The target is a plasmid stabilisation system protein from Bacteroidales.

Target sequence: MLSIKWSNRAVKEKSDILRYWVKRNGTETYSEKIEAETDKAINLIVENRLIGEKVKNRDNVRRLTVMHDYAIYYTVIKNNLYILSFWDNRQDPERLEL

Starting minibinder sequence: QAFSLSASSSKLIDDFIADAANFASKTVSSGKGDDPDSFDEFEKFIKRELKKYFPDFSDDELNDLFLKFLLRALRIYRRFVERARRR

In silico complex, binder last:
Amino acid sequence: MLSIKWSNRAVKEKSDILRYWVKRNGTETYSEKIEAETDKAINLIVENRLIGEKVKNRDNVRRLTVMHDYAIYYTVIKNNLYILSFWDNRQDPERLEL
Amino acid sequence: QAFSLSASSSKLIDDFIADAANFASKTVSSGKGDDPDSFDEFEKFIKRELKKYFPDFSDDELNDLFLKFLLRALRIYRRFVERARRR
Repeated sequence: MLSIKWSNRAVKEKSDILRYWVKRNGTETYSEKIEAETDKAINLIVENRLIGEKVKNRDNVRRLTVMHDYAIYYTVIKNNLYILSFWDNRQDPERLEL
Repeated sequence: QAFSLSASSSKLIDDFIADAANFASKTVSSGKGDDPDSFDEFEKFIKRELKKYFPDFSDDELNDLFLKFLLRALRIYRRFVERARRR
């Protein structure tokens, strides 16, 4: 069983996304859907750590799409699943720092 | 192992939520409820307070806990802002 560890970057990225939708919609409903779909994606990774696509030029880093618009960038080291980034795919990809 | 809640942890979570509500109330009462910087300060306050209530948690565990309670805290803050806009 993998221990899930969110990097500070990934926490900030996800919190900014969740906050954006709460502010825009005036309710937390869509952000709750993002949380639920993220939990499902993490469970898939726990069951099959190779499910995500390899990230070019980054050894042992993979990405898995969440709701088409987001991606989890992750690595597994020993018994830890590290969430390196929770990325909004609509952003400039050159701003992604892993 | 993922974060798990016990009866003691549930009580601490309730106390944390009360502190978040108090912070939100004071921010709105000072006339800063609509200030974007105050919303950012609320999130910083939440993260800092989680460390006080769960001092034995690692930074990684605090990050996970922060994400789990963020939407609940944001709901509290938004309700105080909406109440202030009505009067």

All structures and binding effects described here were predicted by computation, and none was measured.

## Trial 1: N63Y

N63Y scored below the starting design. On the binder's third helix, N63 had hydrogen-bonded to the target's N8 and W6 backbone and rested against V11. With tyrosine, the complex could not be modelled reliably, perhaps because a long ring cannot reproduce the bonds of a short amide.

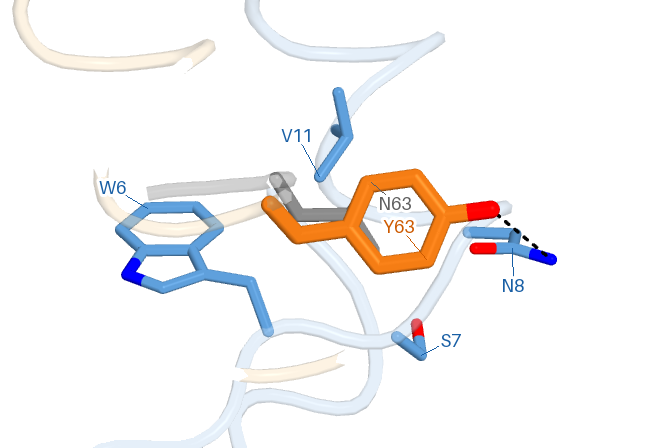
N63Y beside W6, S7, N8 and V11, with the old side chain gray, the new one orange and target residues blue. The close-ups each come from a single predicted structure, whose polar contacts are dashed; the text counts only contacts that most of the models share.

## Trial 2: E43N and R75Y

Together, E43N and R75Y scored below the starting design. E43, on the second helix, had formed a salt bridge with the target's R19, while R75, on the third, paired with its E28 and E32. Both charges were removed and no dependable pose emerged, so neither substitution could be blamed individually.

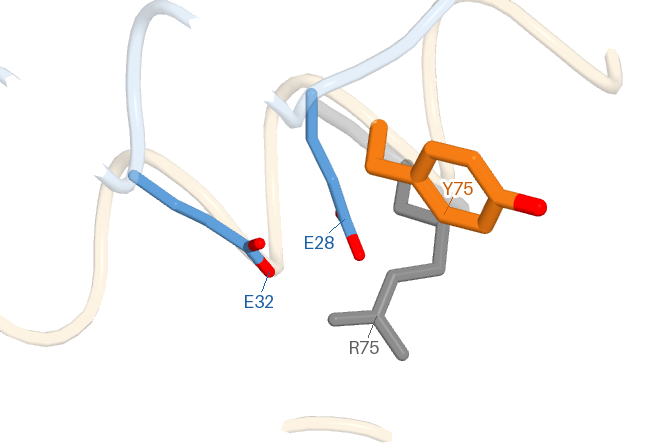
R75Y with target residues E28 and E32.

## Trial 3: L67R

L67R came in below the starting design. The third-helix leucine had lain against the target's W6, V11 and K14. The variant's placement was uncertain, but a positive charge probably suited this largely nonpolar patch poorly, particularly beside a lysine.

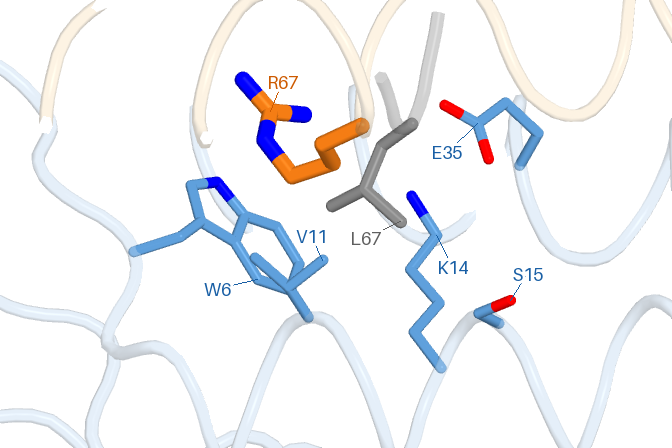
L67R with the target's W6, V11, K14, S15 and E35.

## Trial 4: N63Y and D64F

The combination of N63Y and D64F scored below the starting design. D64 had only grazed the target's W6, whereas N63 supplied hydrogen bonds. As with N63Y alone, the pose was unresolved, leaving the effect of phenylalanine unknown.

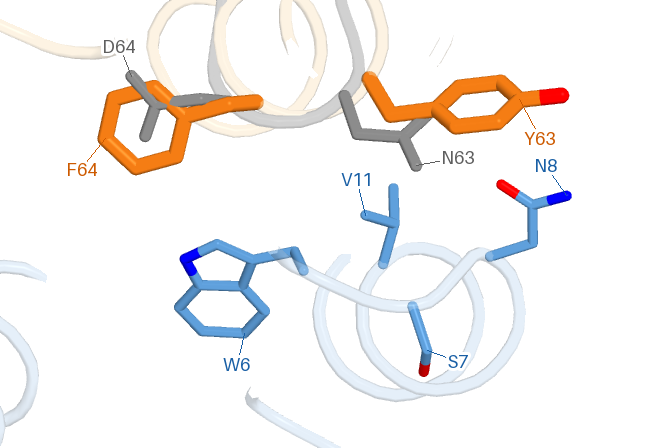
N63Y and D64F near W6, S7, N8 and V11 of the target.

## Trial 5: Q1N

Q1N scored about level with the starting design and was not kept. Neither amide, in the binder's N-terminal loop, made steady contact with the target.

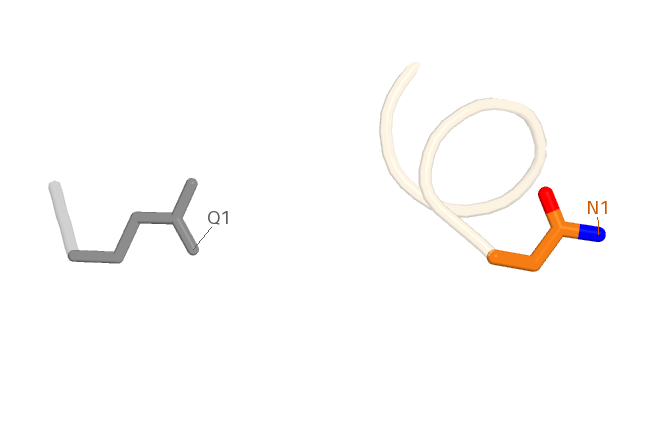
Q1N, with the old binder laid onto the new pose and no target residue near enough to draw.

## Trial 6: Y77F

With Y77F the score was essentially unchanged, and the starting design remained the current lead. Neither ring engaged the target steadily from this third-helix position. Elsewhere, the binder's E61 paired with the target's K5, and N63 and D64 settled against its W6, while F66 left its S15, to no evident net benefit.

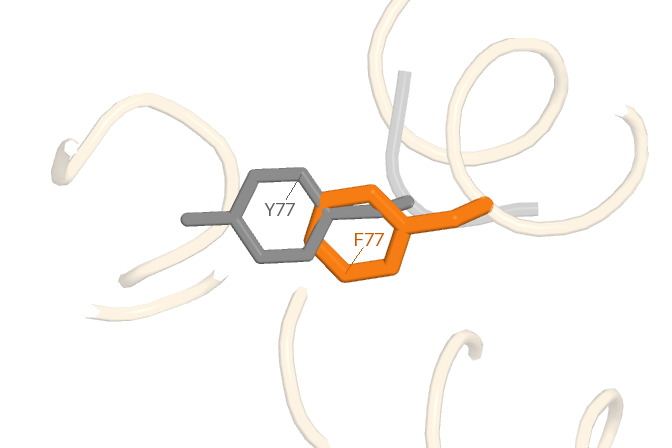
Y77F, with no target residue close enough to show.

## Trial 7: F39W

F39W scored far above the starting design and became the current lead. From the second helix, phenylalanine had packed against the target's R19; tryptophan kept that contact and extended to V22 and K23. The larger ring probably covered more nonpolar surface, which the stems of arginine and lysine offer as well as valine.

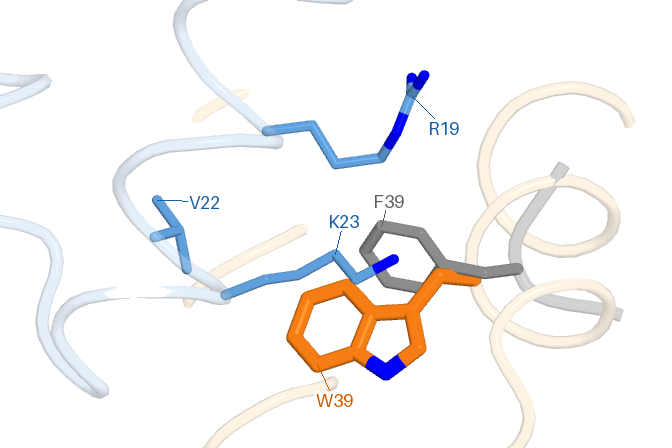
F39W against the target's R19, V22 and K23.

## Trial 8: E43Y

E43Y fell far below the current lead. Tyrosine still lay against the target's R19 and also reached S15, but it could not form the glutamate's salt bridge to R19. The added packing appeared to be a poor exchange for that charge pairing.

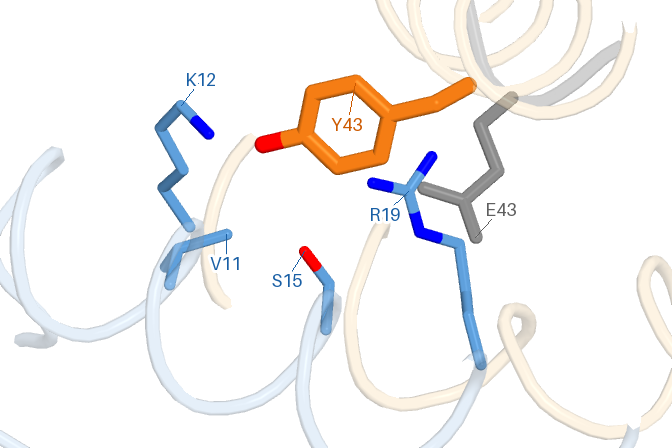
E43Y with target residues V11, K12, S15 and R19.

## Trial 9: F66M

The score for F66M was far below that of the current lead. On the third helix, phenylalanine had covered the target's V11 and S15, whereas methionine merely brushed V11. The binder's W39 also lost the target's V22. A broad, rigid ring seemed to fill this space better than a flexible chain.

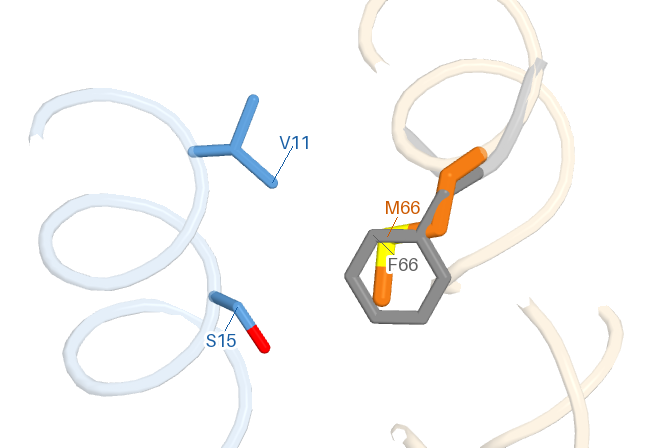
F66M next to the target's V11 and S15.

## Trial 10: D64L

D64L scored above the current lead and replaced it, carrying F39W along. Aspartate had made no steady target contact in this background, and leucine lightly touched the target's I4 and W6. A nonpolar side chain may suit these hydrophobic strand residues better than a carboxylate, although such faint contacts only partly explained the gain.

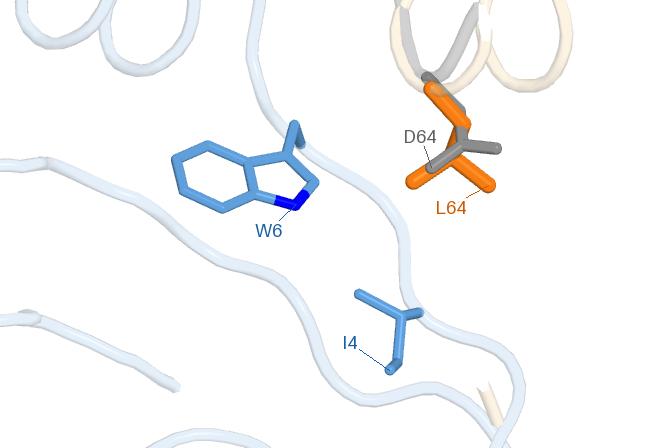
D64L beside I4 and W6 of the target.

## Trial 11: L74I

L74I landed below the current lead. Isoleucine retained the third-helix leucine's contacts with the target's R19 and V22 and added L18. However, the binder's W39 came away from V22 and K23, and its D40 lost a salt bridge to R19. Branching closer to the backbone may have disturbed how the second helix sat on the target.

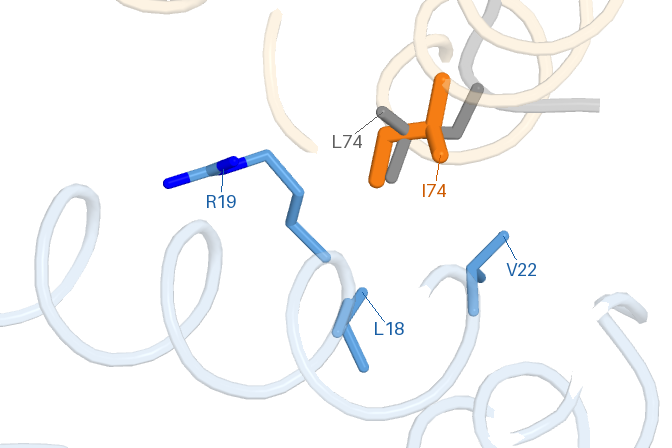
L74I with the target's L18, R19 and V22.

## Trial 12: Q1N

On this background, Q1N scored about the same as the current lead and was set aside. Glutamine now rested on the target's I4 and the shorter asparagine did not, suggesting that this contact mattered little.

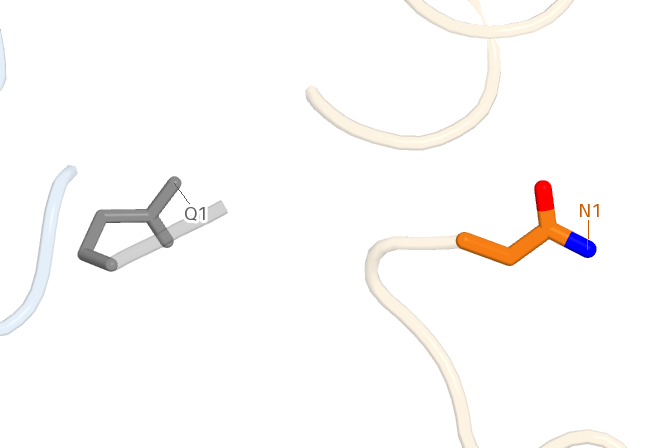
Q1N after laying the old binder onto the new pose, with no target residue close enough to draw.

## Trial 13: L64V and L71E

Combining L64V with L71E put the score far below the current lead, and no reliable pose was found. L64 had only skimmed the target's I4 and W6, while L71, further along the third helix, packed against its L18, S31, E32 and E35. Repulsion between E71 and those glutamates was a plausible cause, though neither substitution was tested alone.

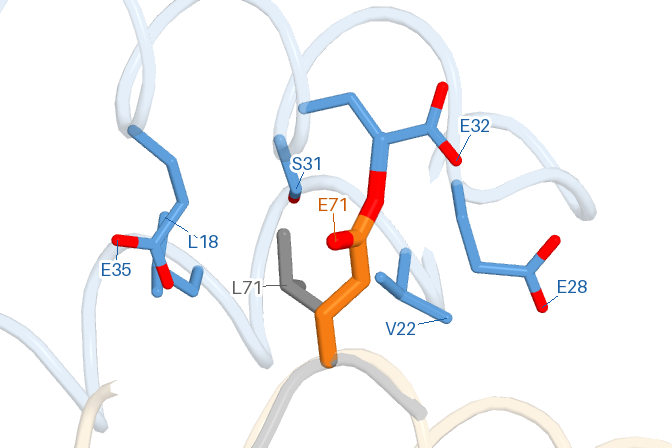
L71E among target residues L18, V22, E28, S31, E32 and E35.

## Trial 14: E43Y

Tried with L64 in place, E43Y scored below the current lead. Tyrosine packed against the target's S15 and hydrogen-bonded to it, and the substitution removed a negative charge near the target's D16. Both the packing and the salt bridge with R19 disappeared, which apparently cost more than was gained.

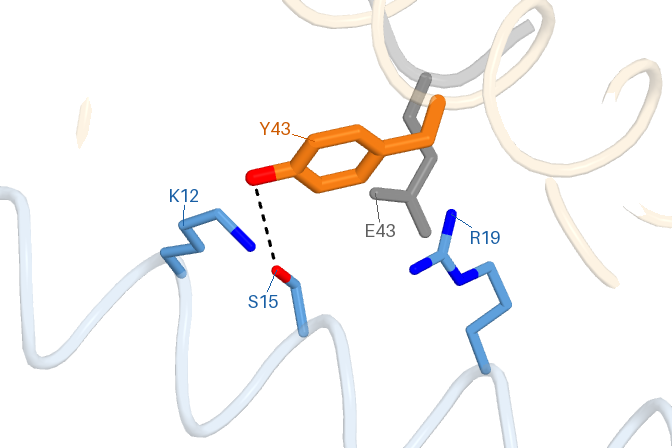
E43Y near the target's K12, S15 and R19.

## Trial 15: L64W and L67R

L64W with L67R scored far below the current lead. Tryptophan lost the leucine's light contact with the target's I4 and W6, and R67 kept W6 but gave up V11 and K14. The binder's D34 gained a salt bridge to the target's K23, while E43 stopped packing on its R19. The result agreed with that of L67R alone, but the share due to L64W was unclear.

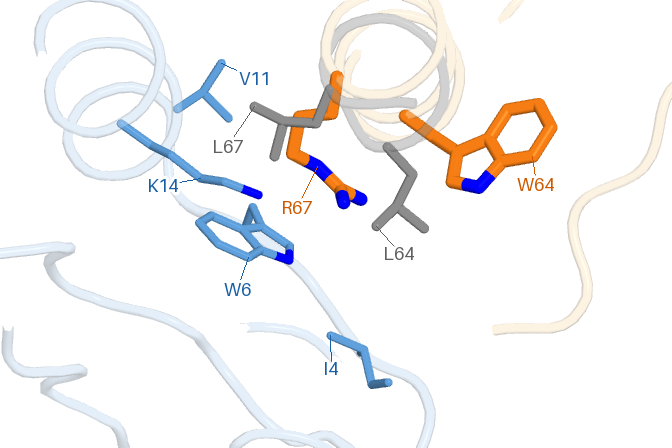
L67R and L64W with target residues I4, W6, V11 and K14.

## Trial 16: P36A and L70I

The pair P36A and L70I scored above the current lead and was carried forward. On the second helix, proline had grazed the target's K23, and alanine grazed both R19 and K23. On the third, isoleucine touched the target's S15 and L18 more lightly than leucine had.

Around them, the binder's E43 gained a hydrogen bond to S15, L74 picked up L18, and L71 exchanged L18 for the target's E28. The benefit may have come from this resettling of the helices, but the contacts gave no clear explanation and neither substitution could be credited alone.

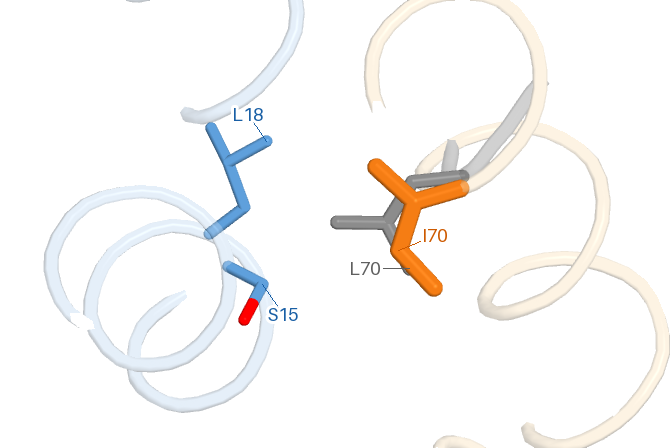
L70I beside the target's S15 and L18.

## Trial 17: Q1N and E43Y

Q1N together with E43Y scored below the current lead. Asparagine lost a faint contact with the target's I4. Tyrosine lay against the target's K12 and S15 and hydrogen-bonded to the K12 backbone, giving up the glutamate's interactions with R19 and its hydrogen bond to S15. Elsewhere, the binder's D34 gained a backbone hydrogen bond with the target's K23, and L67 lost its K14. Since Q1N alone had been neutral, E43Y was the likelier cause.

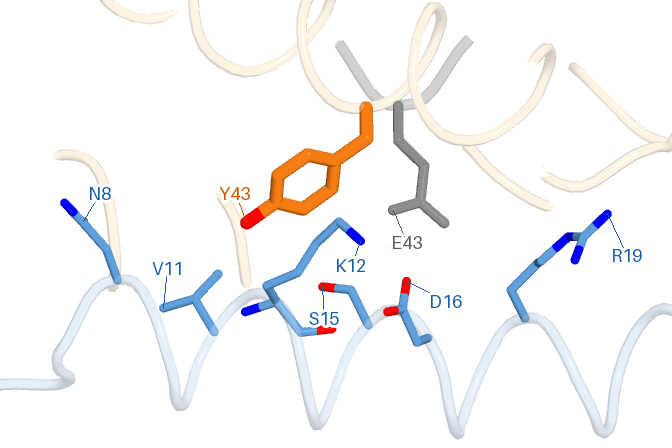
E43Y with the target's N8, V11, K12, S15, D16 and R19.

## The resulting design

The best design was that of trial 16, carrying P36A, F39W, D64L and L70I. It scored far above the starting design, and its interface was predicted with confidence.

Final sequence: QAFSLSASSSKLIDDFIADAANFASKTVSSGKGDDADSWDEFEKFIKRELKKYFPDFSDDELNLLFLKFILRALRIYRRFVERARRR

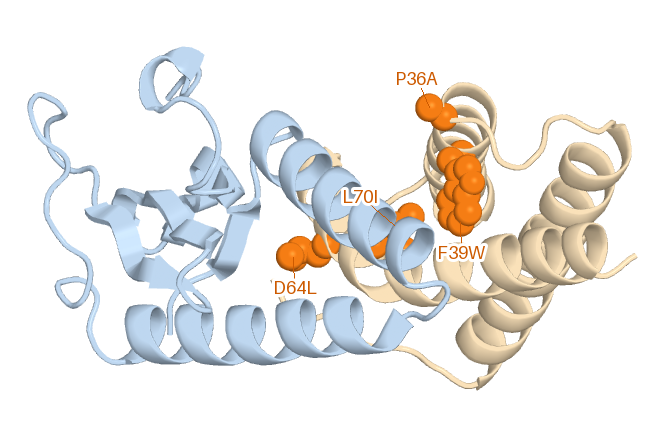
The whole final complex, with the target pale blue, the binder pale orange and side chains that differ from the start as orange spheres.

## What the target wants

The predictions favored a binder that met the target with its second and third helices. On the second, they favored tryptophan at 39, spanning the target's R19, V22 and K23, and glutamate at 43, which joined D40 in pairing with R19.

On the third helix, the preferred side chains were a small amide at 63 for the target's N8 and W6 backbone, phenylalanine at 66 over V11 and S15, and leucines at 64, 67 and 74 along the surface from I4 to R19. The binder's L71 packed against the target's E28, S31, E32 and E35. Complementary charges flanked this packing, with the binder's D60 at the target's K5, and its R75 and R78 at E28, though none of these was tested alone. A36 and I70 were favored as a pair, and the substitutions at 1 and 77 made little difference.

The predictions argued against tyrosine at 43 or 63, methionine at 66, arginine at 67 and isoleucine at 74. Glutamate at 71 and loss of the charge at 75 also looked unfavorable, but only on the evidence of combined substitutions.